Interviewer: The target is the Ricin B lectin domain-containing protein from Cutaneotrichosporon oleaginosum.

Target sequence: MVAFTSILATLAVAGAADQAPALEPRAQINGRLHSALRGDLCVGLSGTSDGSKLMLKSCWDESTSVSFNDGDGLLWFNQAGRVADIPWGNYYDGQNPQLWASGPNDNQRWYRHSPASQRNGDGVSQWEWQQIKTQNGGNFCLDVHEGRAEPGAQIQIWSCAGGDSRNQAFYFA

Starting minibinder: EEEEEEEEEAEEAKKKYIKILREIFEKYSEFHPGDIEFIKAIFKVYDAVEKLAKEGKHEEIKKKIKELMEKYGVEVEI

Folding the sequences together gives this model.
């Protein structure tokens, strides 16, 4: 009797889900969203108010602490208590995601997608690199503008690459 | 009064441990860029430092940092 409930809760806490049956609990991830361009750069914030911009920051910066739940698709920035948002629900190449209070709108929903391959390994297996895709508005991914691997580099959405763009490759850690 | 002094000491200690972690990261990543297992491990220790420093558990922090260094073959003064 006790094992049933504890087992289900344990599965929910175990982190990222595998290709498991339909009964697999939804994964919750707490950590940072590291760029494959440089592992000490993470998705962070220009500020903590609504309308602040997402940008690469040192992963040691408080703004890079995030939480993501596969079930609701919300990408929380823990310092601000707010989520990643597509302004006005306008999806296009080069659109700048923003920080915004969570709400019922579909323009705050994301999901993780592992590309079919990474052309050349950089010490990270392709199973661990993920695209962070919008759930709505078409096939768009979080993207480091021009592949600039430095603090302050703009984070945008861009049409998702087929699997060999490091600008769109991230991993939660 | 004395509580404010303890919080200030805990914050300074936390900053020192984070600086050590950044040095460990730089040394290991120089030769193993993009090692995701290492990145996961060191940032797990970082989160633990944040929590344990507030609790004044310095020996536990030092143990976690030492274990990290032993596992990845990096030496940094604590």
């Amino acid at each position: 009797m006790v094992a049933f409930t504890s087992i289900l809760a344990t599965l929910a806490v175990a982190g990222a889900a595998d290709q498991a049956p339909a009964l697999e609990p939804r994964a919750q991830i707490n950590g940072r969203l590291h760029s494959a361009l440089r592992g000490d750069l993470c998705v962070g914030l220009s500020g903590t108010s609504d309308g602040s911009k997402l940008m690469l920051k040192s992963c040691w910066d408080e703004s890079t602490s995030v939480s993501f739940n596969d079930g609701d698709g919300l990408l929380w920035f823990n310092q601000a208590g707010r989520v990643a948002d597509i302004p006005w629900g306008n999806y296009y190449d080069g659109q700048n995601p923003q920080l915004w209070a969570s709400g019922p709108n579909d323009n705050q929903r994301w999901y993780r997608h592992s590309p079919a391959s990474q052309r050349n390994g950089d010490g990270v297996s392709q199973w661990e690199w993920q695209q962070i895709k919008t759930q709505n508005g078409g096939n768009f991914c979080l993207d480091v503008h021009e592949g600039r691997a430095e603090p302050g580099a703009q984070i945008q959405i861009w049409s998702c690459a087929g699997g060999d763009s490091r600008n769109q490759a991230f991993y939660f850690a | 009064e004395e509580e404010e002094e303890e919080e200030e000491e805990a914050e300074e200690a936390k900053k020192k441990y984070i600086k050590i972690l950044r040095e460990i990261f730089e040394k290991y990543s120089e030769f193993h860029p993009g090692d995701i297992e290492f990145i996961k491990a060191i940032f797990k220790v970082y989160d633990a430092v944040e929590k344990l420093a507030k609790e004044g558990k310095h020996e536990e922090i030092k143990k976690k940092i030492k274990e990290l260094m032993e596992k990845y073959g990096v030496e940094v003064e604590i």

Designer: Every structure and outcome here is a computed prediction, with no measurement behind it.

Interviewer: Is the D47T mutant a better binder than the starting design?

Designer: Yes, it is predicted to be better, and it becomes the parent, the design that further mutations build on. Binder D47, in helix 2, forms a salt bridge with target R32, whereas threonine only grazes target N30, G31 and R32. However, R32 gains a hydrogen bond from binder Y46 and a salt bridge with binder E50. Removing the aspartate may free the arginine for better partners.

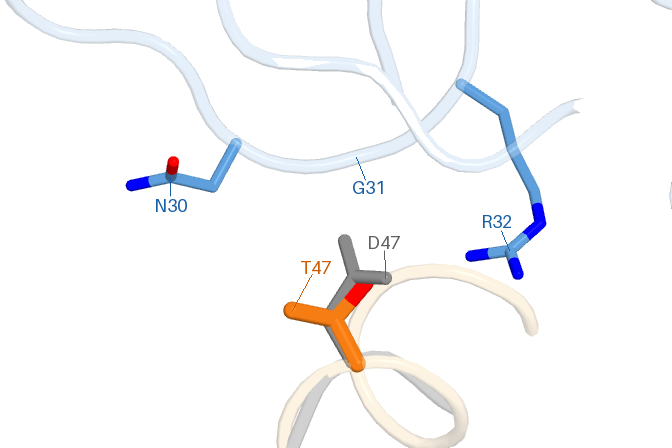
D47T beside target N30, G31 and R32, with the old binder laid onto the new pose; the old side chain is gray, the new one orange and target residues blue. Throughout, dashed lines are the polar contacts of just the one model drawn; a bond that most other predictions lack is treated as absent in the text.

Interviewer: Would F25V bind any differently from this parent?

Designer: Yes, more weakly, by prediction. Binder F25, in helix 1, rests against target D40 and W60. Valine keeps only the W60 contact, probably because it lacks the ring's reach.

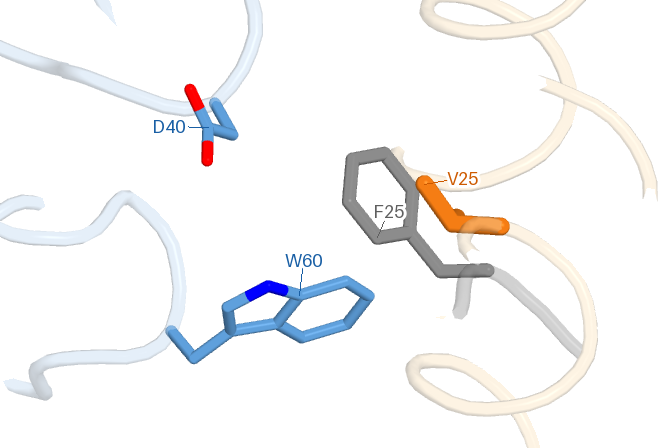
F25V beside target D40 and W60.

Interviewer: Does I36M+E50Y impair binding?

Designer: Yes, predicted binding is impaired. In the binder's loop, methionine keeps isoleucine's contact with target Y171 but loses V124. In helix 2, tyrosine gives up the salt bridge to target R32 and only brushes R32 and E62. New contacts, including a salt bridge from binder K14 to target E62, apparently don't compensate. Either mutation could be responsible.

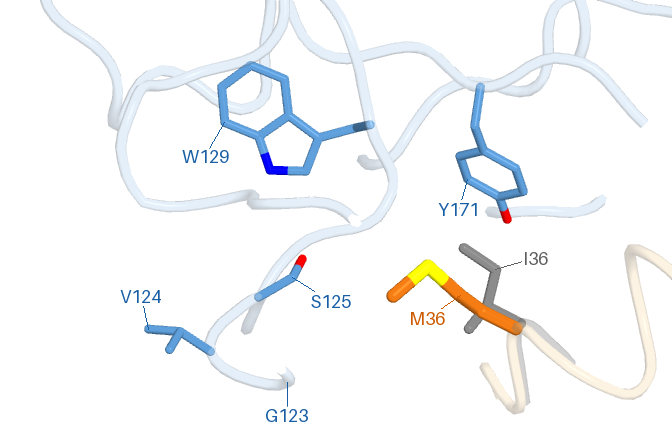
I36M among target residues including V124, W129 and Y171.

Interviewer: How would E70M change engagement with the target?

Designer: It leaves modelled engagement about the same, so the parent stays. Binder position 70 lies in helix 3, where neither side chain makes lasting contact with the target.

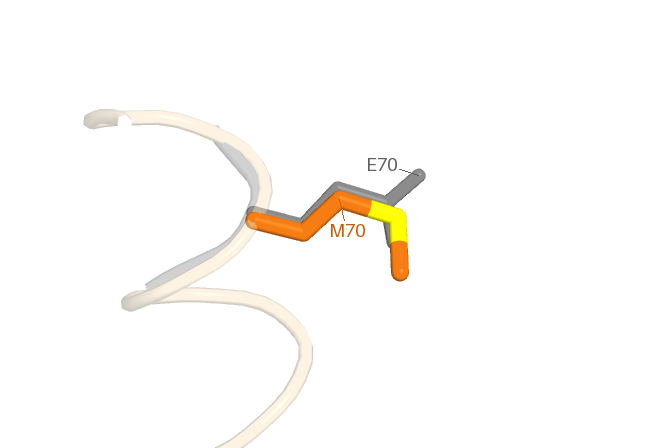
E70M, with no target residue near enough to draw.

Interviewer: I need a binder at least as good as the parent. Does R22L+Y46R clear that bar?

Designer: No, it is predicted to fall short. Leucine in helix 1 still lies against target W60, as binder R22 does. Arginine at 46 also meets W60, but replaces tyrosine's hydrogen bond to target R32 with a nearby like charge. The binder shifts, and its E50 loses the salt bridge. Repulsion is a plausible cause, though neither mutation is isolated.

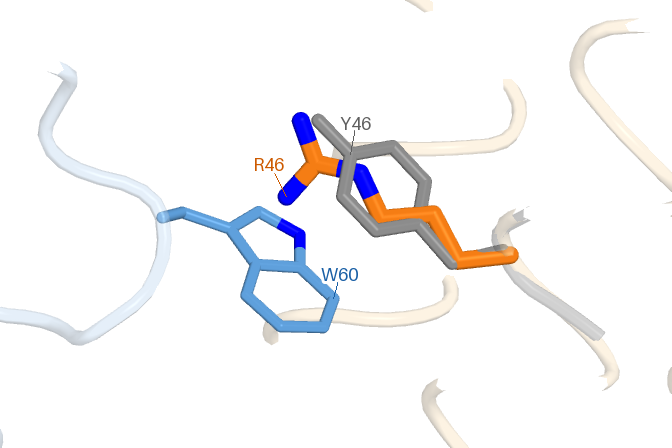
Y46R beside target W60, with the old binder laid onto the new pose.

Interviewer: Is R22W a better binder than the parent?

Designer: No, it is computed to be poorer. Both arginine and tryptophan sit against target W60, so the contacts don't explain the loss.

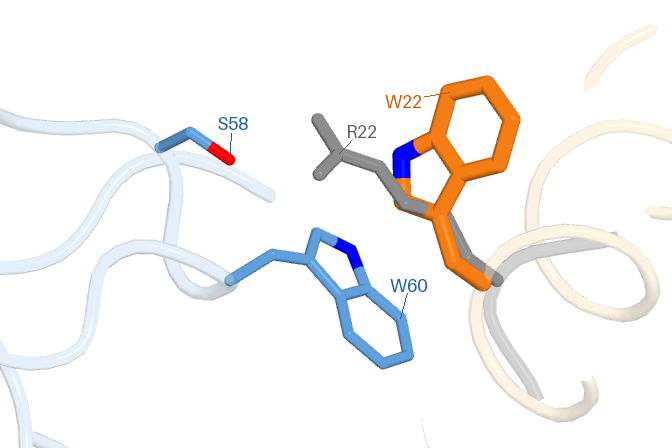
R22W beside target S58 and W60.

Interviewer: Would E11D+F25I bind any differently?

Designer: Yes, it is expected to bind far more weakly. In the parent's helix 1, E11 sits near the like-charged target E62, and F25 covers target D40 and W60. The mutant cannot be placed reliably, so its contacts are unknown. Losing the ring may contribute, as with F25V.

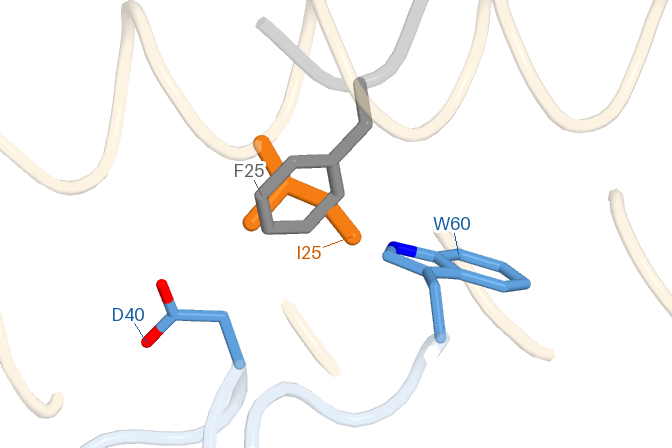
F25I beside target D40 and W60.

Interviewer: Does I36E+K44R impair binding?

Designer: No, it improves predicted binding, and this mutant becomes the parent. Binder position 36 exchanges hydrophobic packing against target V124 and Y171 for glancing contact with W129 and R166, whose positive charge might suit glutamate. In helix 2, binder K44 has no consistent partner, while the longer arginine forms a salt bridge with target E128. The credit belongs to the pair.

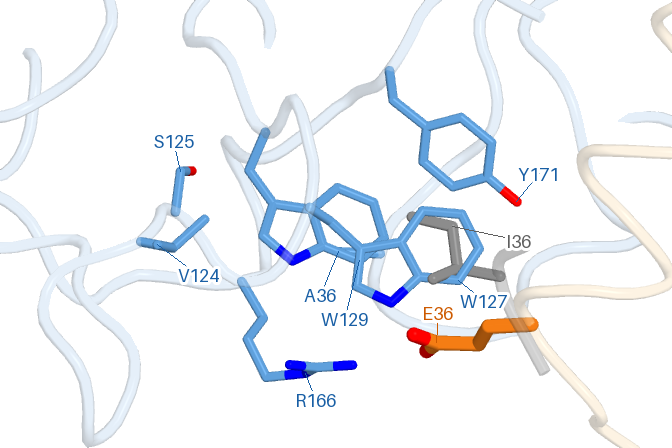
I36E among target residues including V124, W129, R166 and Y171.

Interviewer: How would R22M+F25Y change engagement?

Designer: Computed engagement is essentially unchanged, and the parent stays. Methionine preserves arginine's contact with target W60. Tyrosine keeps an aromatic ring there too and adds a hydrogen bond to target D40. Together they seem to conserve the packing, without a net gain.

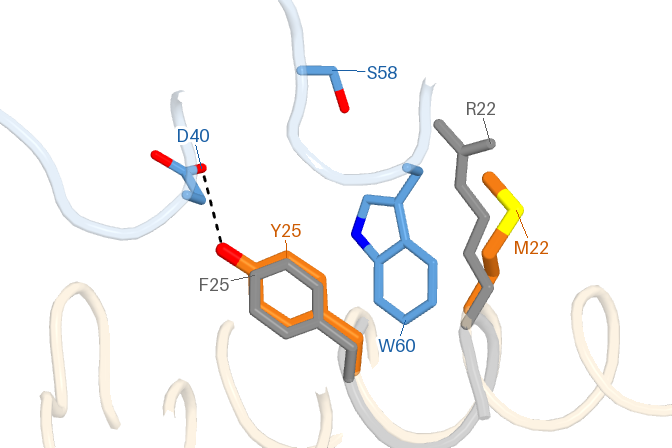
R22M+F25Y beside target D40, S58 and W60.

Interviewer: Does I39F+Y46S at least match the parent?

Designer: No, the prediction puts it far short. In helix 2, phenylalanine keeps isoleucine's contact with target G39 and adds D40. Serine at 46 loses both packing and hydrogen bonding with target R32, and scarcely reaches W60. I suspect the missing tyrosine ring, but I39F may contribute.

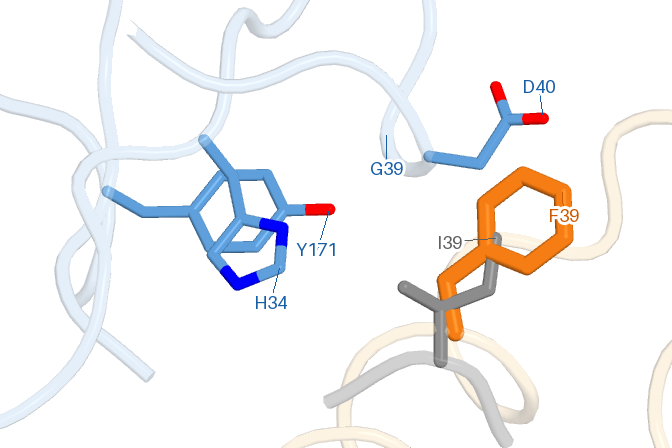
I39F beside target H34, G39, D40 and Y171.

Interviewer: Is R22G+E36L a better binder than the parent?

Designer: No, it is modelled as far poorer. Leucine in the loop makes fuller contact than glutamate, meeting target W127, E128 and Y171, but glycine almost abandons target W60. Glycine also tends to destabilize helices, which could matter, although the two mutations' effects can't be separated.

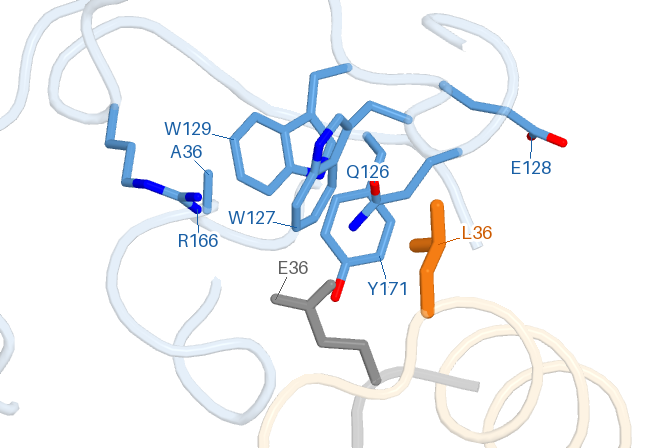
E36L among target residues including W127, E128, R166 and Y171.

Interviewer: Would R22E+E26D bind any differently?

Designer: Yes, the prediction is weaker binding. Glutamate at binder position 22 still meets target W60, and position 26, also in helix 1, has no stable target contact before or after. The contacts leave this result unexplained.

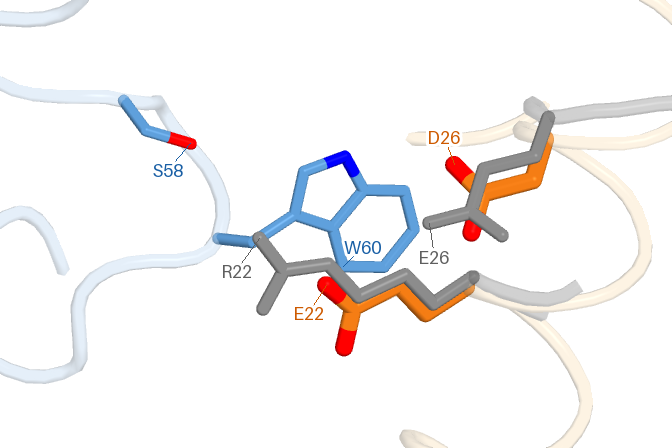
R22E+E26D with target S58 and W60.

Interviewer: Does F25R+Y46F impair binding?

Designer: Yes, severely, according to the prediction. Both parent residues lean on target W60, and binder Y46 also hydrogen-bonds to target R32. No trustworthy arrangement emerges for the mutant. It replaces one ring with a charged chain and strips the other's hydroxyl. The first change fits the earlier losses without an aromatic at 25, but that is an inference.

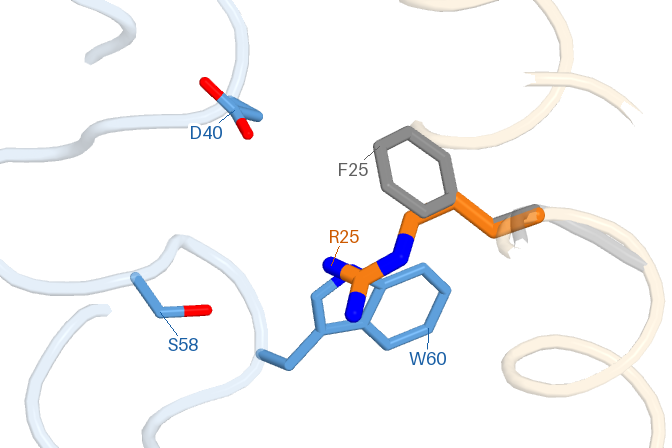
F25R beside target D40, S58 and W60, with the mutant laid onto the parent's pose.

Interviewer: How would I18K+K40P change engagement?

Designer: It strengthens predicted engagement, and both mutations enter the parent. In helix 1, lysine retains isoleucine's packing against target W60 and adds a hydrogen bond to its backbone, a good use for a long hydrocarbon stem with a polar tip. Binder position 40 loses its salt bridge to target E128, but proline keeps W127 and adds Y171. It sits early in helix 2, where proline is more easily tolerated. Binder R44 also gains contact with target A173, while binder Y46 loses its hydrogen bond to target R32, so that bond appears dispensable. Either mutation could drive the gain.

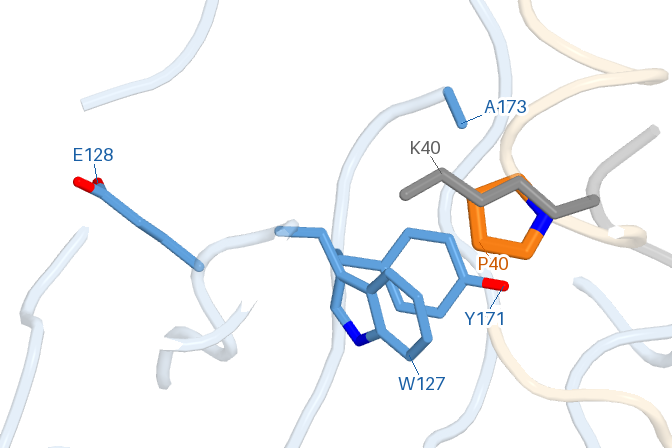
K40P beside target W127, E128, Y171 and A173.

Interviewer: Is E11R+F31V at least as good as this parent?

Designer: Yes, it roughly matches it in predicted binding, though it isn't carried forward. Arginine removes the like-charge pairing with target E62 but finds no regular partner. Binder position 31, also in helix 1, stays out of steady contact either way, and binder P40 loses touch with target W127.

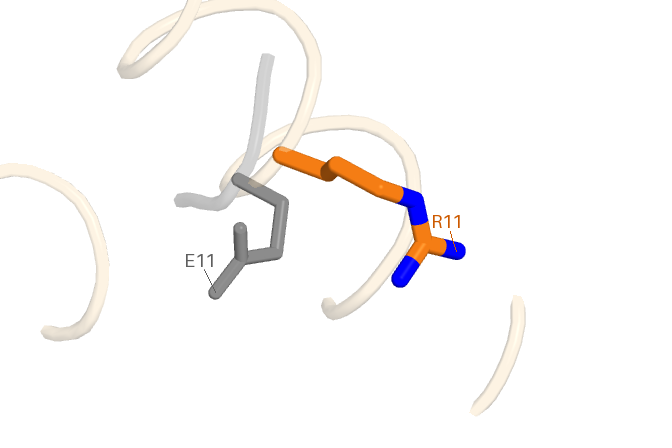
E11R, with no target residue near enough to draw.

Interviewer: Which design is best overall?

Designer: The one carrying I18K+I36E+K40P+K44R+D47T. It is predicted to bind far better than the start, with a confidently modelled interface.

Final sequence: EEEEEEEEEAEEAKKKYKKILREIFEKYSEFHPGDEEFIPAIFRVYTAVEKLAKEGKHEEIKKKIKELMEKYGVEVEI

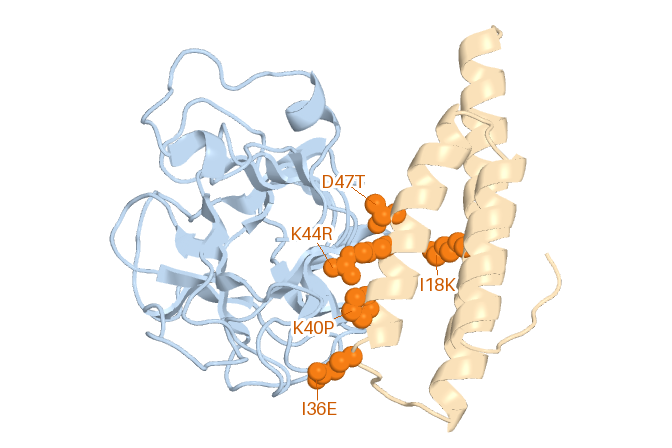
The final complex, with the target pale blue, the binder pale orange and side chains that differ from the start as orange spheres.

Interviewer: What does this target want from a binder?

Designer: The predictions favor surrounding target W60 with binder K18, L21, R22, F25, F43 and Y46. That suggests aromatic rings at 25 and 46, a long flexible chain at 22, and a residue at 18 that both packs and donates a hydrogen bond. Binder F43, never varied, also spans target R32, H34, C59 and A173.

Around target R32, they favor a small neutral threonine at binder position 47, with E50 supplying the negative charge. Near target W127, Y171 and A173, they favor binder E36, P40 and R44, though each arrives as part of a pair.

They argue against nonaromatic residues at 25 and tryptophan at 22. On evidence from paired mutations, they also discourage glycine or glutamate at 22, and serine or arginine at 46. Mutations at positions without target contact, such as 70, offer little unless the new side chain reaches a partner.